# Nanobody substitutions against ribonuclease VapC

The target was the bacterial ribonuclease VapC.

Target sequence: MIILDTNVLSELLRPAPEPRVEQWLSAQDGLNVYLTSISEAELRYGLAIMGNGKRRAALVDAVDSILREDLAGRILPFDSAAAQSYAAISAARRSAGRPIAQADCQIASIAHTRGASVATRNTPDFEGCEIDLINPWTTA

Starting nanobody (VHH), numbered sequentially rather than by an antibody scheme: QLQLVESGGGLVQAGGSLRLSCTASGSTEVMGWFRQGPGKEREFVAVITRSGGRPYYVDSVKGRFTISRDNAKNTLYLQMNSLKSEDTAVYYCAALAFGADKPDYWGKGTRVTVSS

The two are predicted to dock like this:
Amino acid sequence: MIILDTNVLSELLRPAPEPRVEQWLSAQDGLNVYLTSISEAELRYGLAIMGNGKRRAALVDAVDSILREDLAGRILPFDSAAAQSYAAISAARRSAGRPIAQADCQIASIAHTRGASVATRNTPDFEGCEIDLINPWTTA
Amino acid sequence: QLQLVESGGGLVQAGGSLRLSCTASGSTEVMGWFRQGPGKEREFVAVITRSGGRPYYVDSVKGRFTISRDNAKNTLYLQMNSLKSEDTAVYYCAALAFGADKPDYWGKGTRVTVSS
Repeated sequence: MIILDTNVLSELLRPAPEPRVEQWLSAQDGLNVYLTSISEAELRYGLAIMGNGKRRAALVDAVDSILREDLAGRILPFDSAAAQSYAAISAARRSAGRPIAQADCQIASIAHTRGASVATRNTPDFEGCEIDLINPWTTA
Repeated sequence: QLQLVESGGGLVQAGGSLRLSCTASGSTEVMGWFRQGPGKEREFVAVITRSGGRPYYVDSVKGRFTISRDNAKNTLYLQMNSLKSEDTAVYYCAALAFGADKPDYWGKGTRVTVSS
């Protein structure tokens, strides 16, 4: 089980994404690739703040097709079990003088609860969360 | 630098059909067709993802136009059936970027003229 951080998904949605990231994803079993509701919220927020118009409408439908069909059943919630991991991870990072951003902590907590790896460009942001990290930009 | 090259435009009688093609120089997730009629703003026509899931169309072309793509050839298609004079426009292929600050990529366009 591999959870994509928002920056990995955002890269894949760009025209002509980084070839290393595309190659890394294509090598994965698609049934092992997951997203979180945290990243879904960030994507949908990014659409919601775009100017109204035909381009926004087209992108809304495109993203909805990806999330509802391509990732059907593979968008993990931030639930009560993850909330317990959140408290532990957030407190440990605070005590170490290395506070973690809320969205990152929520993603790390979902991954920790599920025994999943996190794929991210920003592996230092997730250090010390007792989860396996993959950087698709540097993992060839 | 993603390059997009459209082809297949031309003159067609109302009720006729035309197939547009767009070849991309590289991979992209979200592709679509837009059009700009005389004296009008550019409008959305259709969009499709790499998986080809649920294509989305503007209401005025639903049931008449079909968007598809061949990922092995990096080629996007628009099959236009039952053409009407109001479909007369320059048709643009687009690779849509996600995000408010990211530029889309556009082709030069191909002209479609529907005569009565």

All structures and binding changes here were computed predictions, not measurements.

## Mutant 1: G53N and L96E

All told, the G53N/L96E mutant was predicted to bind more weakly than the starting design. Binder Gly53 had only grazed target Ser65 and Glu69, while binder Leu96 had rested against Leu59 on a target helix. The mutant could not be placed reliably on the target. A carboxylate would plausibly suit that leucine poorly, but the cost could not be separated from that of giving position 53 a side chain. The starting design remained the incumbent.

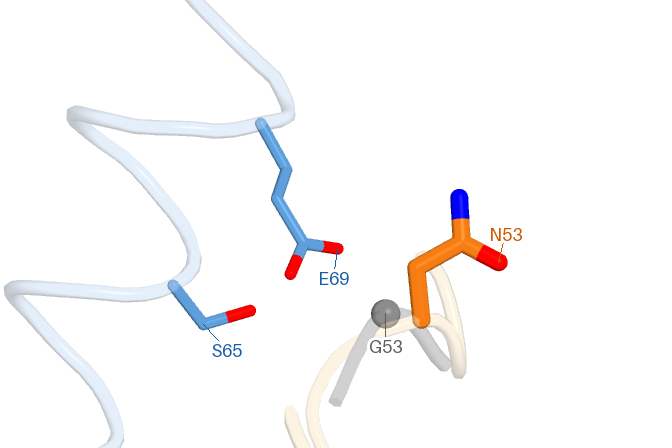
G53N, laid onto the earlier design's pose near target Ser65 and Glu69, with the old side chain gray, the new one orange and target residues blue. Only one of the repeated predictions is pictured each time, with dashes for its possible hydrogen bonds; only those that persist from model to model count as bonds in the text.

## Mutant 2: V30W

In the modelled complex, V30W was an affinity-reducing substitution. Binder Val30 had sat against the small helical residue Ala62 of the target. With tryptophan, no dependable binding geometry emerged, perhaps because an indole needed more room than the helix face allowed. Valine was kept.

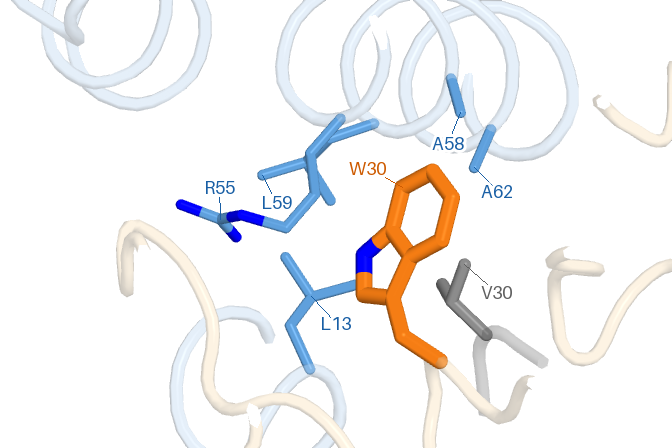
V30W with target Leu13, Arg55, Ala58, Leu59 and Ala62.

## Mutant 3: S27K and L96P

The computed effect of S27K with L96P on binding was negative. Binder Ser27 had hydrogen-bonded to target Glu22 and, backbone to backbone, to target Ala16. The mutant's placement was uncertain, so any pairing of lysine with Glu22 remained speculation. Proline removed the leucine that met target Leu59 and would also restrict the backbone. Either substitution could have been responsible, and neither was kept.

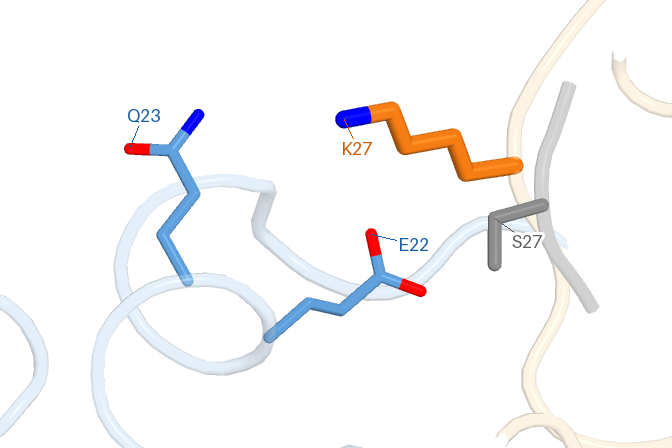
S27K beside target Glu22 and Gln23.

## Mutant 4: V47L

Overall, the V47L mutant was predicted to bind far more strongly. Val47, in the nanobody framework, had contacted only target Ala58, whereas Leu47 reached both Ala58 and Leu59. The longer aliphatic side chain probably filled the space against this nonpolar stretch of helix better.

The gain came despite lost packing elsewhere, between binder Val30, Phe98 and Asp104 and target Ala62, Leu43 and Arg55, respectively. This mutant became the incumbent.

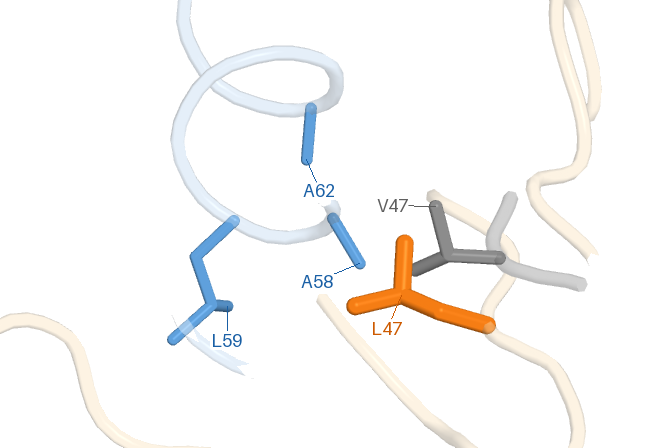
V47L with target Ala58, Leu59 and Ala62.

## Mutant 5: T28P

For the bound nanobody, T28P was predicted to reduce affinity sharply relative to the Leu47 incumbent. Thr28, in the binder's first antigen-binding loop, had lain lightly against the target loop of Arg14, Pro15 and Ala16. The proline mutant gave no trustworthy pose. Such faint contacts did not explain so large a loss, although an altered loop shape might have. Threonine stayed.

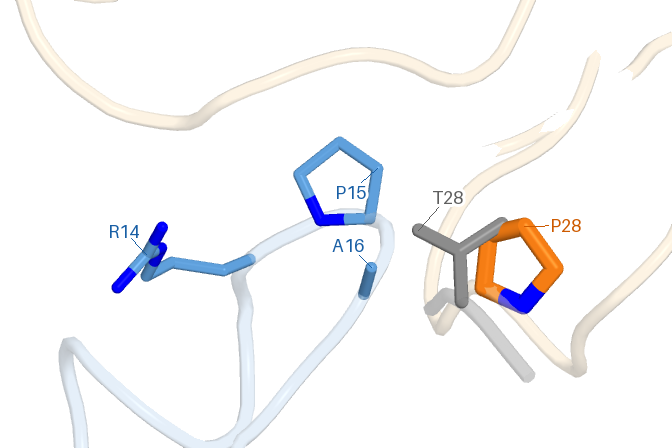
T28P beside target Arg14, Pro15 and Ala16.

## Mutant 6: Y56M and F98Y

The effect of Y56M with F98Y on predicted binding was strongly negative. Binder Tyr56 had covered target Ala57, Ala58 and Asp61. Phe98, in the binder's third antigen-binding loop, had occupied a hydrophobic patch of target Leu13, Leu47, Leu59 and Val63.

The new contacts could not be assigned with confidence. Methionine gave up a flat ring, and tyrosine may have brought a hydroxyl into nonpolar surroundings, but this mutant isolated neither effect. Both substitutions were dropped.

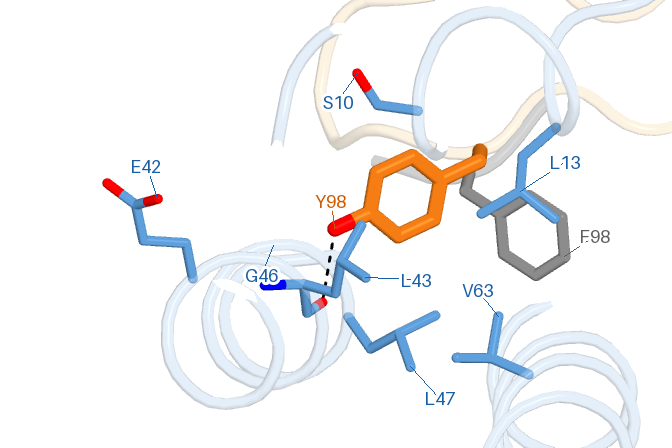
F98Y among target residues including Leu13, Leu43, Leu47 and Val63.

## Mutant 7: L47V and A97S

Taken together, L47V and A97S gave a mutant expected to bind far more weakly. Binder Leu47 had spanned target Ala58 and Leu59, and binder Ala97 had touched target Pro15 while its backbone hydrogen-bonded to target Arg55. No reliable complex was obtained. Undoing the favorable V47L substitution could have accounted for the loss, so the effect of serine remained unknown. The incumbent stood.

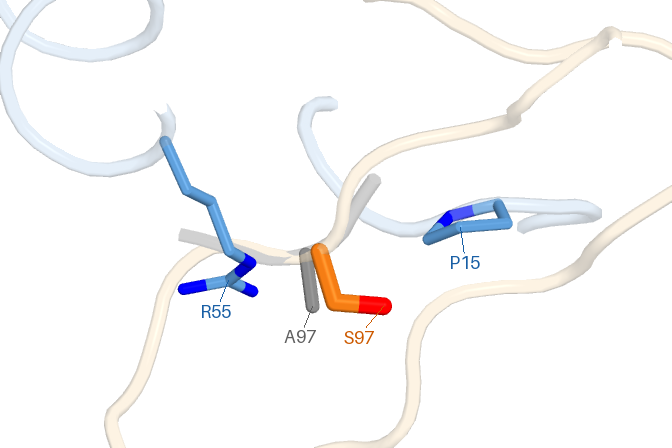
A97S with target Pro15 and Arg55.

## Mutant 8: T49N

In the computed complex, T49N was a strongly affinity-reducing substitution. Binder Thr49 had fitted against target Ala62 and Ile66, but Asn49 only skimmed target Ala62 and Ser65. Threonine's methyl group probably suited this nonpolar surface better than an amide did.

Binder Leu47 also lost its contact with target Leu59. A close approach of like charges, binder Glu29 and target Asp70, disappeared too, but evidently did not compensate. Thr49 was retained.

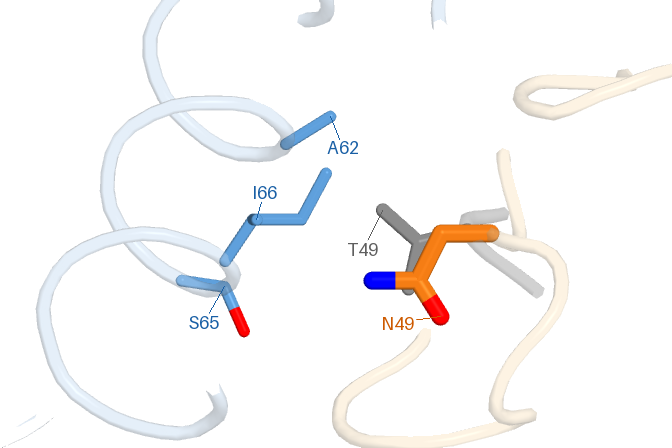
T49N facing target Ala62, Ser65 and Ile66.

## Mutant 9: Y56F

The modelled effect of Y56F on binding was strongly negative. The substitution removed only the hydroxyl from the binder ring lying over target Ala57, Ala58 and Asp61, yet it left the pose unresolved. Both replacements tried at position 56 lacked that hydroxyl, which suggested that it mattered. Tyr56 had shown no hydrogen bond to the target, however, so the contacts did not say why. Tyrosine stayed.

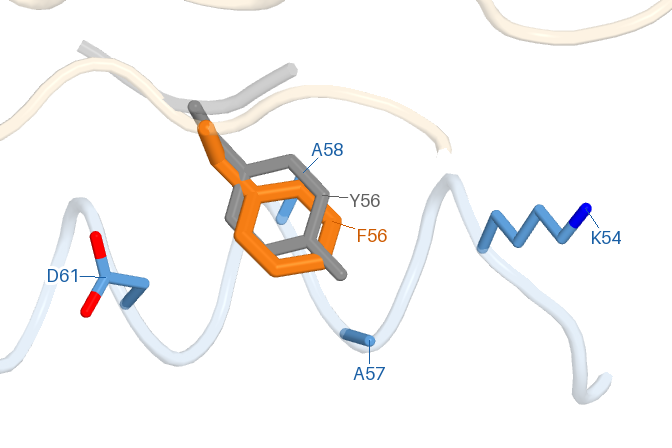
Y56F with target Lys54, Ala57, Ala58 and Asp61.

## Mutant 10: A95I

All told, the A95I mutant was predicted to bind much more weakly. Ala95, at the base of the binder's third loop, had met target Pro15 with just a methyl group. The isoleucine mutant found no convincing position on the target, possibly because its branched side chain crowded the proline or the binder's own loop. It was set aside.

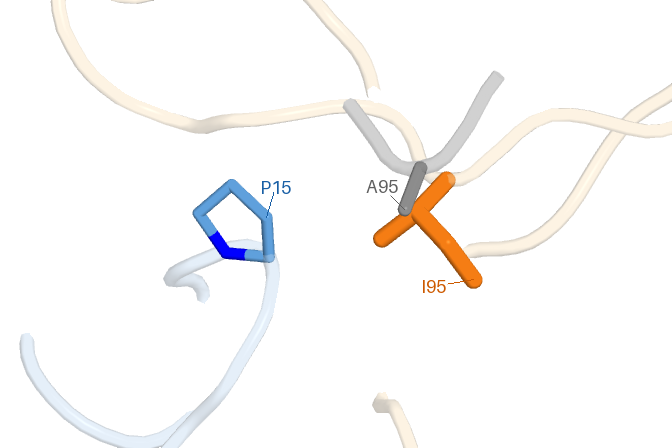
A95I next to target Pro15.

## Mutant 11: R54K

For the nanobody on its target, R54K was computed to reduce affinity. In the incumbent, binder Arg54 had formed a salt bridge with target Asp61, whereas the lysine merely brushed target Ser65. Positive charge alone therefore seemed insufficient, and arginine's longer reach and broad guanidinium group probably served this acidic site better. Arginine was kept.

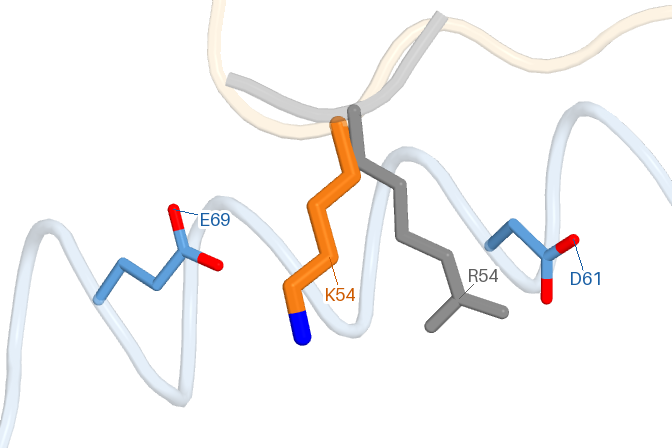
R54K with target Asp61 and Glu69.

## Mutant 12: G99Q

The predicted effect of G99Q on binding was positive. Binder Gly99 had made only glancing contact with target Gly46 and Met50, and Gln99 made similarly light contact with target Ser10 and Met50. Its binder neighbor Phe98 gained packing against target Ala62. Glutamine may have offered Ser10 a polar partner or settled the loop, though these modest changes left the cause uncertain. The mutant became the incumbent, carrying V47L and G99Q.

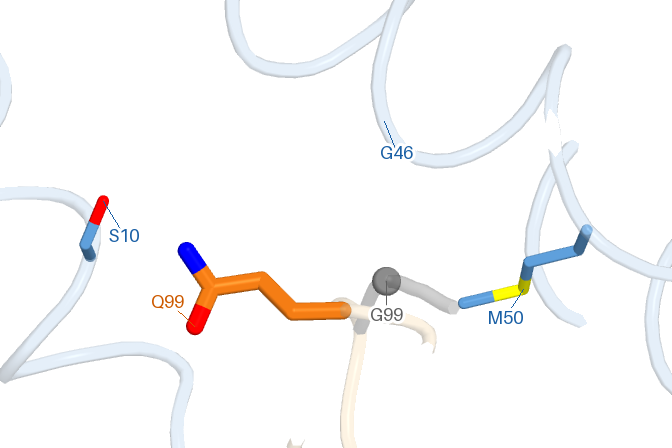
G99Q near target Ser10, Gly46 and Met50.

## Mutant 13: T28L

On balance, the T28L mutant was expected to bind far more weakly. Binder Leu28 pressed against target Pro15, where threonine had only skirted the loop. However, target Glu22 lost both its hydrogen bond to binder Ser27 and its salt bridge to binder Arg50, and binder Phe98 parted from target Ala62. As with proline, replacing Thr28 may have disturbed how the first loop sat. The incumbent was unchanged.

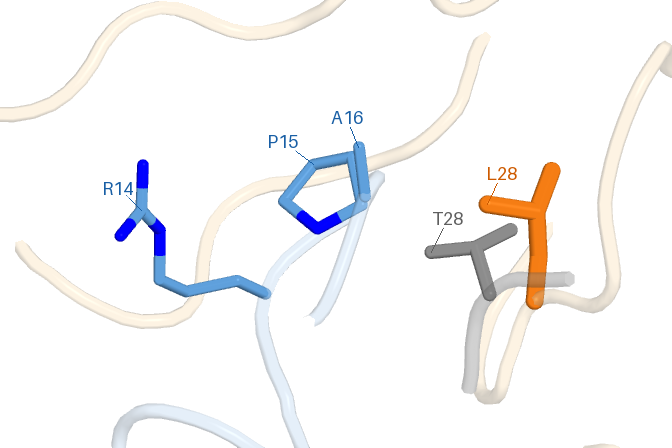
T28L beside target Arg14, Pro15 and Ala16.

## Mutant 14: F98L and K102H

In the modelled complex, F98L with K102H was an affinity-enhancing change. Binder Leu98 kept the hydrophobic contacts with target Leu13, Leu59 and Val63, giving up Ala62. Binder Lys102 had lacked a steady partner, whereas His102 lay against target Arg14 and hydrogen-bonded to it. A largely neutral imidazole would plausibly sit beside arginine more easily than a positive lysine.

Target Arg55 also gained packing from binder Phe34 and lost its hydrogen bond to the backbone of binder Ala97. Neither substitution was tested alone, so neither could be credited individually. Both entered the incumbent.

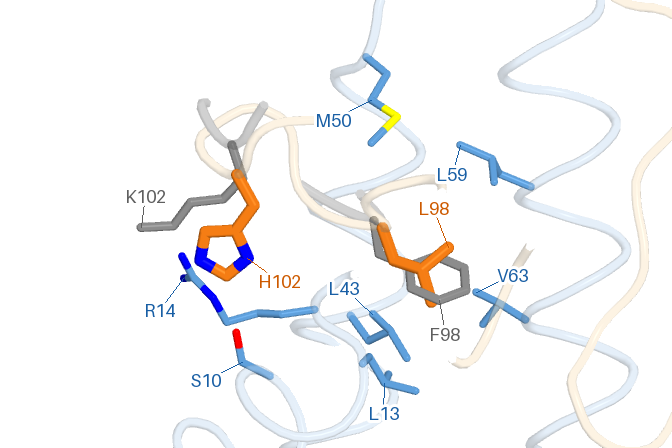
F98L and K102H with target residues including Leu13, Arg14, Leu59 and Val63.

## Mutant 15: A100P

The effect of A100P on computed binding was essentially neutral. Binder Ala100 had scarcely reached target Met50, while Pro100 nestled against target Gly46, Ile49 and Met50. The contacts did not explain why this added packing brought no clear benefit. The incumbent kept alanine.

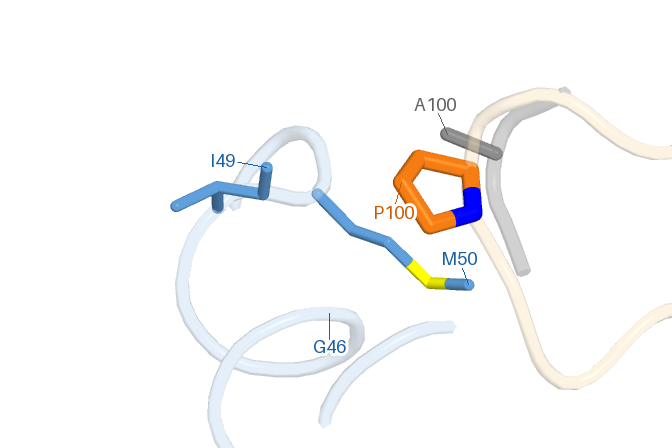
A100P with target Gly46, Ile49 and Met50.

## The resulting design

The best of the ranked series was mutant 14, carrying V47L, F98L, G99Q and K102H. It was predicted to bind far more strongly than the starting design, and its interface was modelled with confidence.

Final sequence: QLQLVESGGGLVQAGGSLRLSCTASGSTEVMGWFRQGPGKEREFVALITRSGGRPYYVDSVKGRFTISRDNAKNTLYLQMNSLKSEDTAVYYCAALALQADHPDYWGKGTRVTVSS

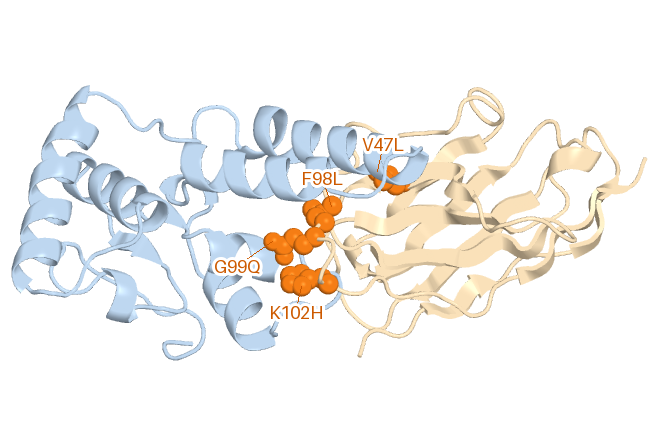
The whole final complex, with the target pale blue, the binder pale orange and side chains that differ from the start as orange spheres.

## What the predictions favored against VapC

The predictions favored closely fitted, mostly nonpolar side chains along the target helix from Lys54 to Asp70. Binder Leu47 reached target Ala58 and Leu59 where valine fell short, binder Thr49 covered target Ala62 and Ile66, and binder Tyr56 was strongly preferred to phenylalanine. Binder Leu96 also met target Leu59, and either leucine or phenylalanine at position 98 could occupy the patch around target Leu13, Leu59 and Val63.

Around this core, they favored specific polar partners. In the final model, binder Arg54 formed salt bridges with target Asp61, Asp64 and Glu69, and binder Asp104 paired with target Arg55. Binder Ser51, Gln99 and His102 hydrogen-bonded to target Asp70, Ser10 and Arg14, respectively. Target Pro15 was surrounded by binder Leu2, Thr28, Ala97 and Tyr105, with Thr28 also hydrogen-bonding to its backbone.

The predictions argued against bulky replacements at binder positions 30 and 95, proline or leucine at 28, asparagine at 49, lysine at 54 and loss of the hydroxyl at 56. Glutamate and proline at 96 also looked unfavorable, although each was seen only alongside another substitution.